# A helical minibinder against an archaeal MoaD/ThiS protein

The target was a MoaD/ThiS family protein from a Candidatus Lokiarchaeota archaeon.

Target sequence: MVEVKVKLLNLYRIKIGKKYLIYEGETVRDIVRQFIADYKDIIKPEFIEDGLFIDKNLIFVNGRDIDYLDKFDTKLKDGDEIMMSWPLNIGLA

Its binding site centered on strand residues Leu58, Phe60, Met83 and Ser85, beside a stretch from Asn62 to Tyr68 that offered backbone groups and charged side chains. Lys7, Arg13 and Lys56 lay around this patch, which a 92-residue minibinder met with its second and third helices.

Starting binder: SKEEYIKKAEALAEQLKARLKKVGVPPDDALDLQDIANNMIEAVASGKGTPKKVRAHLLVFESMALEYKITDPEIYELGDKIKKTAIEGVLQ

The two are predicted to dock like this:
Amino acid sequence: MVEVKVKLLNLYRIKIGKKYLIYEGETVRDIVRQFIADYKDIIKPEFIEDGLFIDKNLIFVNGRDIDYLDKFDTKLKDGDEIMMSWPLNIGLA
Amino acid sequence: SKEEYIKKAEALAEQLKARLKKVGVPPDDALDLQDIANNMIEAVASGKGTPKKVRAHLLVFESMALEYKITDPEIYELGDKIKKTAIEGVLQ
């Protein structure tokens, strides 16, 4: 278990009214599940599948998209920063 | 070749870094923008990228630049050039 800062980008920051959240976990999956549980009332249901974000949600660990890492299985270290962006392009489909 | 597009995008990223410093963007904000821009290059270098993902990275870059109150047009132009170069590289 490590402590990580979640930096909220764009619409998440506006809707939640905070720049950062603090969570503890071992993987990106652990953090995402906590975030969704806390904020399910503001997250659109179509962004979520099986308690995790769909592919169109953008998540970065220390500035790198988790698609270039191990996705939700990416392991975290103390002091890691996760950035979470509202899916800015999902409405264009 | 993909390598040619990677080198071109990396050169644009170095210009972005220099421009962020020149206009006085705070270092932490500048690093955030550089990190997001580098994801567009990694789309080509990793072989895992798509044009849709590169465009999504540019949208995050532009949203973040606006949040940091950056008004310099060259920074936005460089982001767009990196996106265009990366999309061409991904399609190779």
């Amino acid at each position: 278990m490590v402590e990580v800062k979640v930096k909220l980008l764009n619409l998440y920051r506006i809707k939640i009214g905070k720049k950062y959240l603090i969570y503890e976990g071992e993987t990106v999956r652990d953090i995402v599940r906590q975030f969704i549980a806390d904020y399910k009332d503001i997250i659109k249901p179509e962004f979520i599948e099986d308690g995790l974000f769909i592919d169109k949600n953008l998540i970065f660990v220390n500035g790198r998209d988790i698609d270039y890492l191990d996705k939700f299985d990416t392991k975290l270290k103390d002091g890691d920063e996760i950035m979470m962006s509202w899916p800015l392009n999902i409405g264009l489909a | 070749s993909k390598e040619e597009y990677i080198k071109k995008a990396e050169a644009l990223a170095e210009q972005l870094k220099a421009r962020l410093k020149k206009v006085g963007v705070p270092p932490d904000d500048a690093l955030d923008l550089q990190d997001i821009a580098n994801n567009m290059i990694e789309a080509v270098a990793s072989g895992k990228g798509t044009p849709k993902k590169v465009r999504a990275h540019l949208l995050v870059f532009e949203s973040m630049a606006l949040e940091y109150k950056i008004t310099d047009p060259e920074i936005y132009e460089l982001g767009d050039k990196i996106k265009k170069t990366a999309i061409e590289g991904v399609l190779q």

All structures and changes in binding described here were computed, and none was measured. Each mutant was built on, and compared with, the best design up to that point, called the incumbent.

## The central strands and their borders

The first mutant was Ile36Val/Ser63Gln. In the binder, Ile36 on helix 2 rested against target Phe60, while Ser63 on helix 3 grazed target Asn10 and Leu88. Predicted affinity fell sharply. Val36 only brushed target Met83, Gln63 stayed marginal, and two hydrogen bonds from the binder backbone to target Tyr68 disappeared. Poorer coverage of the Phe60 ring may have contributed, but the two mutations could not be separated.

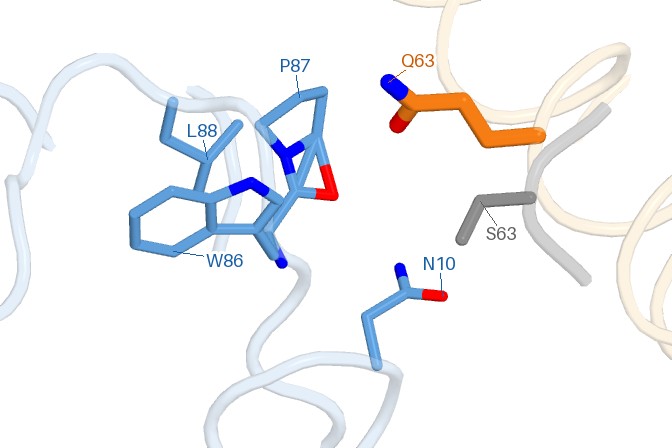
Ser63Gln near target Asn10 and Leu88, with the old side chain in gray, the new one in orange and target residues in blue. Dashes in these pictures mark polar contacts in a single prediction; the text follows the consensus of the predictions, so the two can differ.

Asp35Gln replaced a helix 2 residue lying against target Gly63. The mutation was predicted to boost binding, and the mutant became the incumbent. Gln35 kept that contact and added a hydrogen bond to the backbone of target Asn62. A longer, neutral side chain plausibly reached this loop more comfortably than a short carboxylate, which is costly to strip of water.

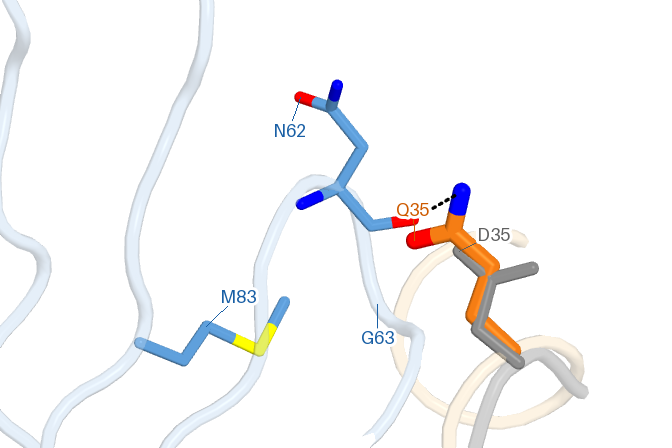
Asp35Gln beside target Asn62, Gly63 and Met83.

Glu67His altered a helix 3 residue that lay along target Arg13 and formed a salt bridge with it. The modelled interface deteriorated greatly. His67 still touched the arginine, but the bridge was gone, as was a hydrogen bond from binder Tyr68 to target Lys7. Contact without a complementary charge was apparently insufficient.

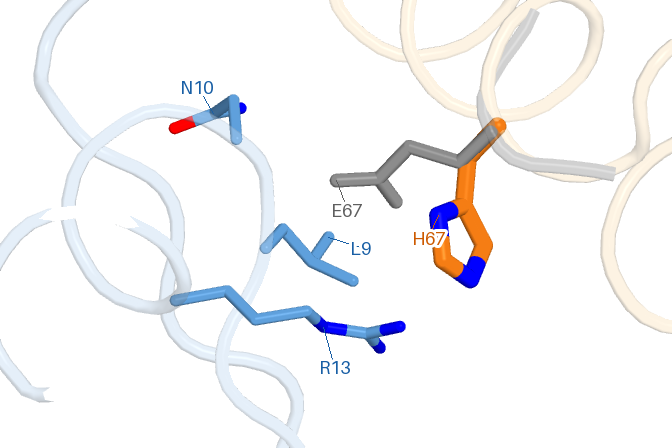
Glu67His with target Leu9, Asn10 and Arg13.

Asp32Ile/Ser63Leu removed two polar side chains. Binder Asp32, on helix 2, paired with target Lys7 and touched Met83, though it sat near the like-charged Glu81; binder Ser63 now donated or accepted a hydrogen bond at target Asn10. The combination was computed to be strongly unfavorable. Ile32 met target Asn62, Leu63 found no stable partner, and binder Ile36 and Asn39 both left target Phe60. Either the lost polar bonds or the added bulk could have been responsible.

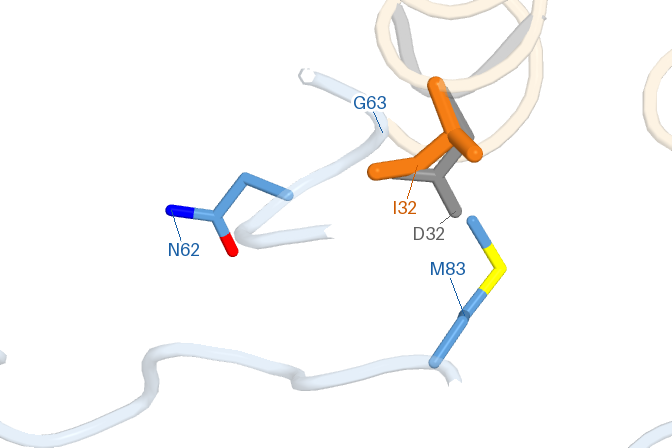
Asp32Ile near target Asn62, Gly63 and Met83, with the old binder superimposed on the new pose.

## The charged rim and the Gly63 loop

Lys53Ala truncated a helix 3 side chain that formed salt bridges with target Asp65 and Asp67. Predicted affinity was essentially unchanged, and the incumbent stayed. Ala53 made no lasting contact, while new ones appeared elsewhere, including binder Val60 against target Leu58. These may have compensated, or the bridges may have been worth little against competing water.

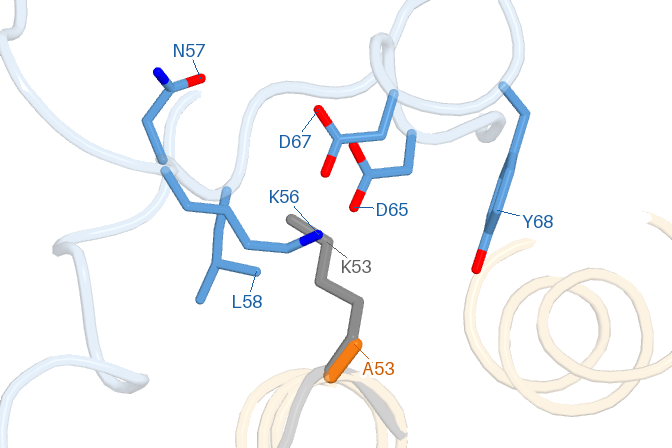
Lys53Ala near target Leu58, Asp65 and Asp67.

Asp32Val/Lys52Glu changed the binder aspartate beside target Lys7, Glu81 and Met83, together with a helix 3 lysine that skimmed target Leu92. This mutant outperformed the incumbent in silico and replaced it. Val32 gave up the Lys7 salt bridge but kept the Met83 contact and no longer placed a negative charge near Glu81. Glu52 formed a salt bridge with target Lys56, which had faced a like charge in the starting design. Both changes made chemical sense, although their shares of the gain were unresolved.

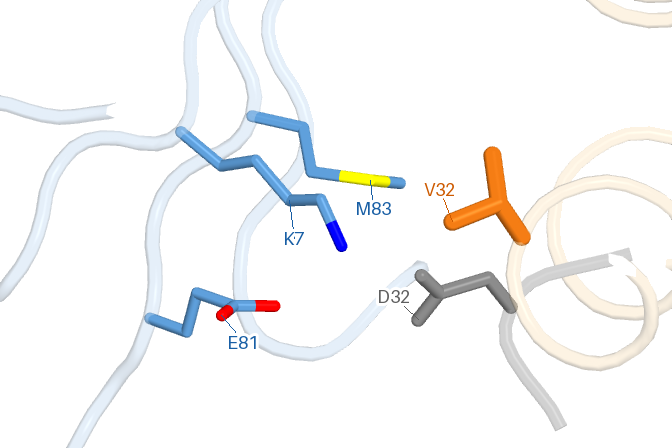
Asp32Val with target Lys7, Glu81 and Met83.

Asn39Gln/Glu52Arg modified that new bridge and the middle of helix 2, where binder Asn39 contacted target Phe60, Arg64 and Tyr68 and hydrogen-bonded to the backbone of Gly63 and Asp65. The pair was predicted to diminish binding. Gln39 preserved both backbone bonds but lost touch with Tyr68, while Arg52 brought a positive charge against target Lys56. Repulsion was a likely contributor, though the longer amide may also have cost something.

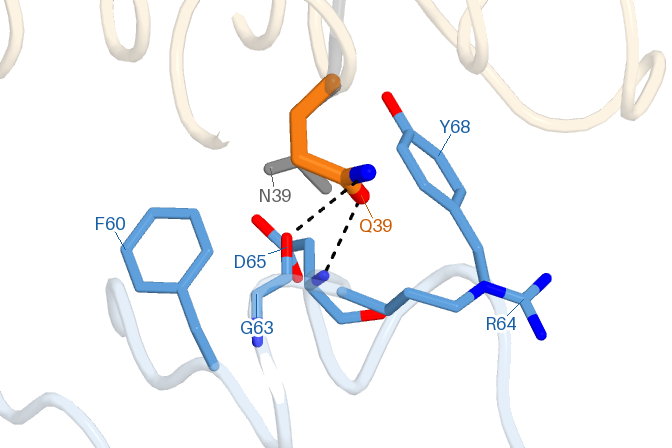
Asn39Gln among target Phe60, Gly63, Arg64, Asp65 and Tyr68.

Gln35Asn shortened by one methylene a binder side chain whose steady contact in this incumbent was target Gly63. Predicted affinity dropped steeply. Asn35 did hydrogen-bond to the backbone of target Asn62, but binder Val32 left target Met83, Asn39 left Phe60, and Glu42 lost its salt bridge to Arg64. Since glutamine had also surpassed aspartate, length seemed important: a short side chain may have reached the loop only by displacing its neighbors.

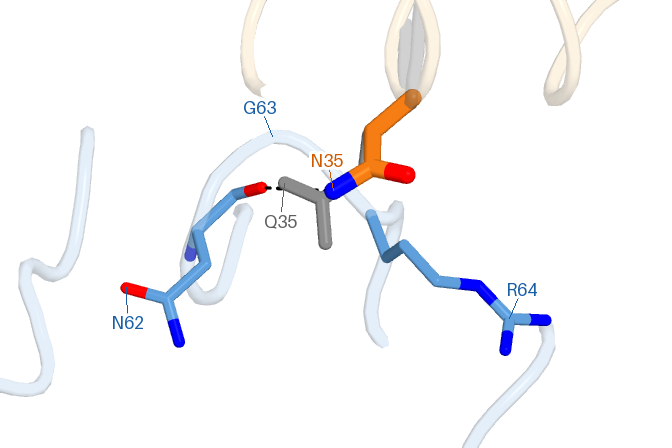
Gln35Asn beside target Asn62, Gly63 and Arg64, with the old binder overlaid on the new pose.

Ala43Trp/Glu52Asp enlarged a helix 2 residue at the fringe of target Tyr68 and shortened the acid paired with target Lys56. The mutant underperformed badly in silico. Trp43 lay against target Asp67 and Tyr68, but the binder shifted, drawing its Asn39 away from target Phe60 and Tyr68. Asp52 met target Asn89 instead of Lys56. The indole may have been too large, the aspartate too short, or both.

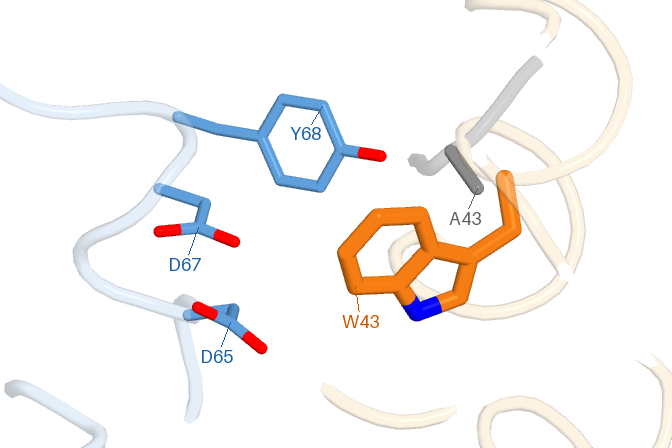
Ala43Trp near target Asp65, Asp67 and Tyr68.

Glu52Asn changed only the binder's partner for target Lys56. It was computed to be highly unfavorable. Asn52 hydrogen-bonded to the backbone of target Ala93, the salt bridge vanished, and binder Leu59 parted from target Asn89. This single mutation supported a real role for Glu52, probably through its combination of charge and reach.

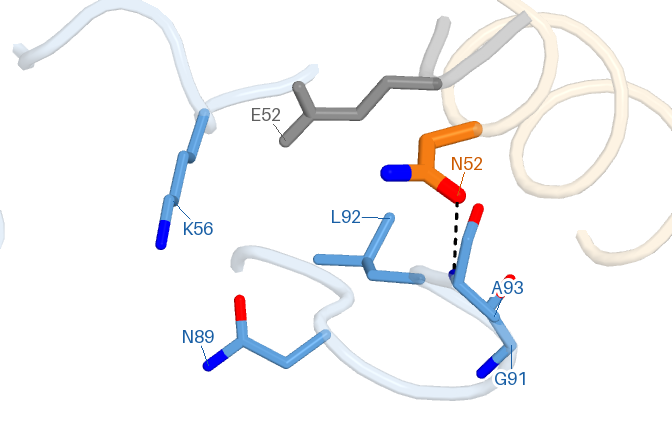
Glu52Asn with target Lys56, Asn89, Leu92 and Ala93.

Asn39Arg/Glu52Gln replaced both the binder amide bonded to the backbone of target Gly63 and Asp65 and the acid facing target Lys56. The modelled interface deteriorated severely, and no reliable binding arrangement emerged. Contacts therefore could not explain the result. On chemical grounds, arginine might have crowded the loop near target Arg64, and glutamine could not have supplied a salt bridge.

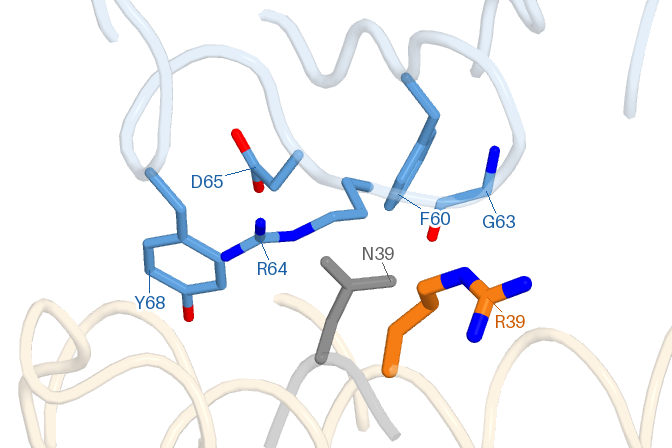
Asn39Arg with target Phe60, Gly63, Arg64, Asp65 and Tyr68.

## The Arg13 edge

Glu67Lys reversed the charge of the binder residue bridging to target Arg13. Predicted affinity fell a long way. Lys67 sat close to the positive arginine, and neighboring helix 3 contacts, Val60 with target Ser85 and Met64 with target Asn10, were lost. Repulsion probably loosened this end of the interface.

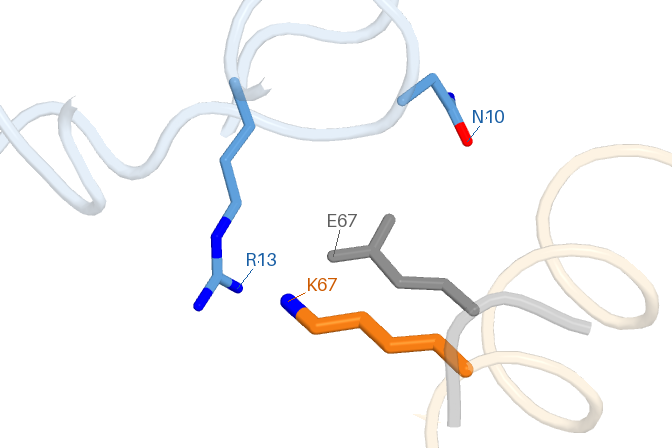
Glu67Lys near target Asn10 and Arg13.

Glu67Asp shortened the same side chain, which had both paired with and lain along target Arg13. It too was predicted to diminish binding greatly. The aspartate retained the salt bridge but not the packing, and binder contacts with target Met83, Tyr68 and Asn89 were lost. Histidine had kept the packing without the bridge, so the position seemed to require both, which only glutamate provided among the residues tried.

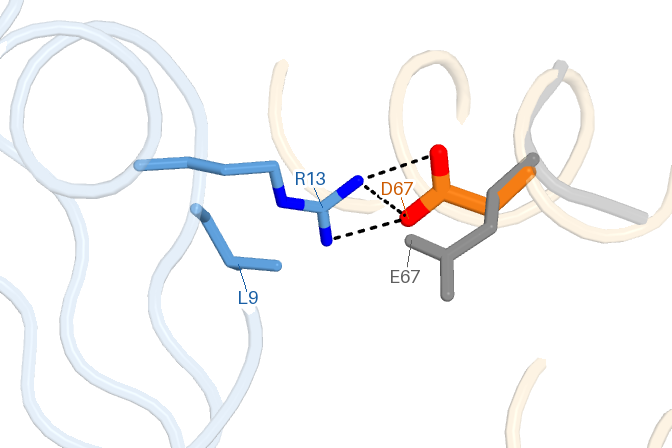
Glu67Asp near target Leu9 and Arg13, with the old binder superimposed on the new pose.

## The surface from Tyr68 to Met83

Ser46Glu altered a helix 2 residue in only glancing contact with target Tyr68. The mutation was computed to be very unfavorable. Glu46 did settle against the ring, but the binder moved, breaking contacts of its Val32, Asn39 and Lys48 with target Met83, Phe60 and Tyr68, respectively. A larger, charged side chain here apparently could not be accommodated in the existing pose.

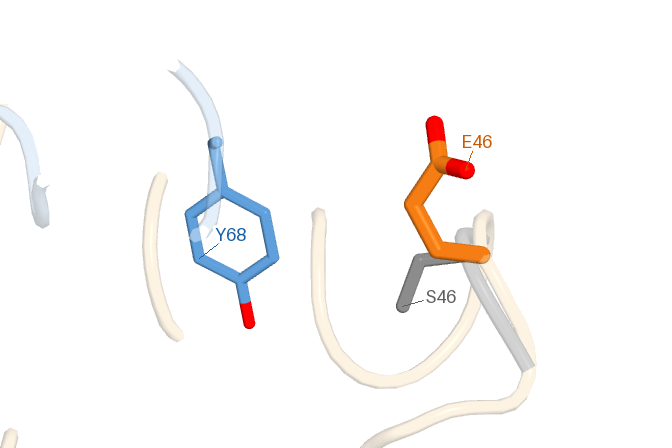
Ser46Glu beside target Tyr68, with the old binder overlaid on the new pose.

His57Ile replaced a helix 3 ring that touched target Phe60 and Tyr68 and hydrogen-bonded to Asp65. The mutant underperformed in silico. Ile57 made only faint contact with target Leu58 and Tyr68, and new contacts from binder Ala43 and Ser46 to that tyrosine did not make up the difference. A branched aliphatic group presumably lacked both the flat face and the polar group this site could use.

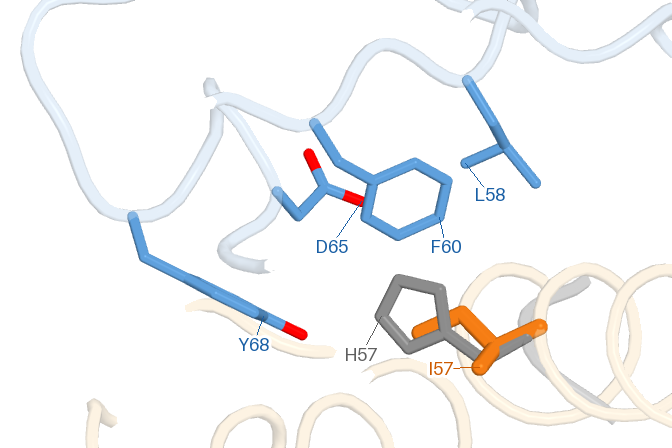
His57Ile among target Leu58, Phe60, Asp65 and Tyr68.

His57Tyr put a different ring at the same binder position, between target Phe60, Asp65 and Tyr68. Predicted affinity rose, and this mutant became the incumbent. Tyr57 contacted all three as well as target Leu58, and hydrogen-bonded to both Asp65 and Tyr68. It appeared to extend what histidine offered and isoleucine lacked, covering more hydrophobic surface while satisfying the polar groups at its edge.

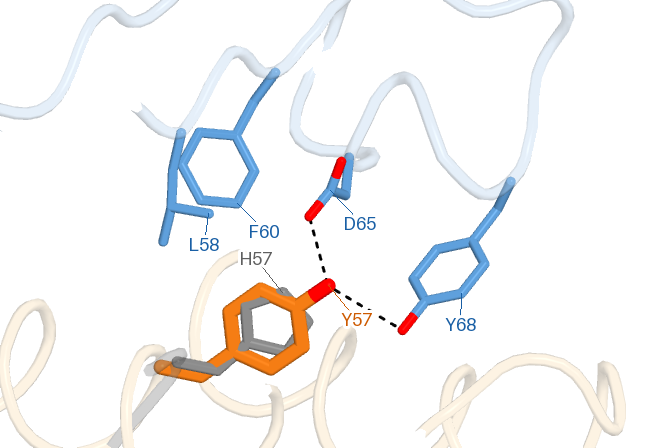
His57Tyr among target Leu58, Phe60, Asp65 and Tyr68.

Val32Phe enlarged the binder residue resting on target Met83. The modelled interface deteriorated markedly. Phe32 kept Met83 and reached target Leu9, but on helix 3, Val60 lost target Ser85 and Ser63 lost its hydrogen bond to target Asn10. The ring may have levered that helix out of place. A size limit would also fit the earlier isoleucine mutant, although that one carried another mutation.

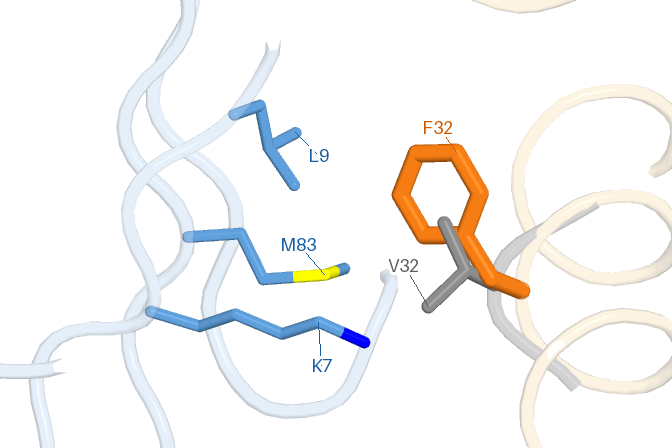
Val32Phe with target Lys7, Leu9 and Met83.

## What the target asks of a binder

The best design carried Asp32Val/Asp35Gln/Lys52Glu/His57Tyr. It far outperformed the starting binder in silico, and its interface was predicted with confidence.

Final binder: SKEEYIKKAEALAEQLKARLKKVGVPPDDALVLQQIANNMIEAVASGKGTPEKVRAYLLVFESMALEYKITDPEIYELGDKIKKTAIEGVLQ

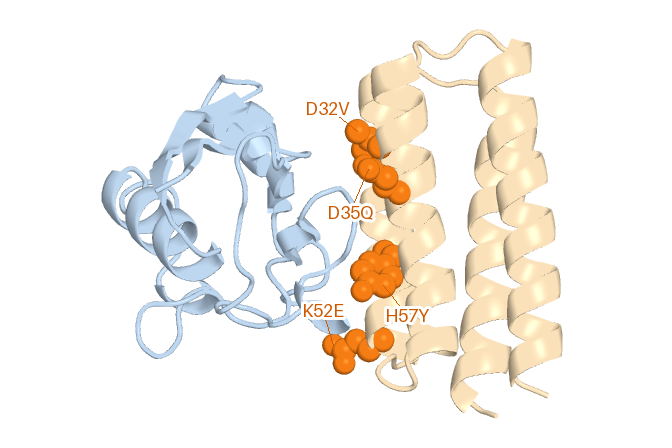
The whole final complex, with the target in pale blue, the binder in pale orange and side chains differing from the start as orange spheres.

At the center, the predictions favored a hydrogen-bonding aromatic residue, binder Tyr57, against target Leu58, Phe60, Asp65 and Tyr68. Along the target's Gly63 loop they favored neutral amides of suitable length: glutamine at binder position 35 and, less certainly because it was never changed alone, asparagine at 39. A compact hydrophobic residue, binder Val32, suited target Met83.

At the edges, they favored glutamates at binder positions 52 and 67, facing target Lys56 and Arg13; every shorter, neutral or positive alternative appeared in a poorer design. Binder Glu42 also paired with target Arg64, and Leu59, Val60 and Met64 supplied packing, but these were not varied. The salt bridges of binder Lys53 seemed dispensable.

The predictions argued against bulk at binder position 32, glutamate at 46 and, with the caution due to paired mutations, larger residues at 43 and 63. A new local contact was often not enough: the modelled interface improved when a side chain matched its partner in length and chemistry without unseating the two helices.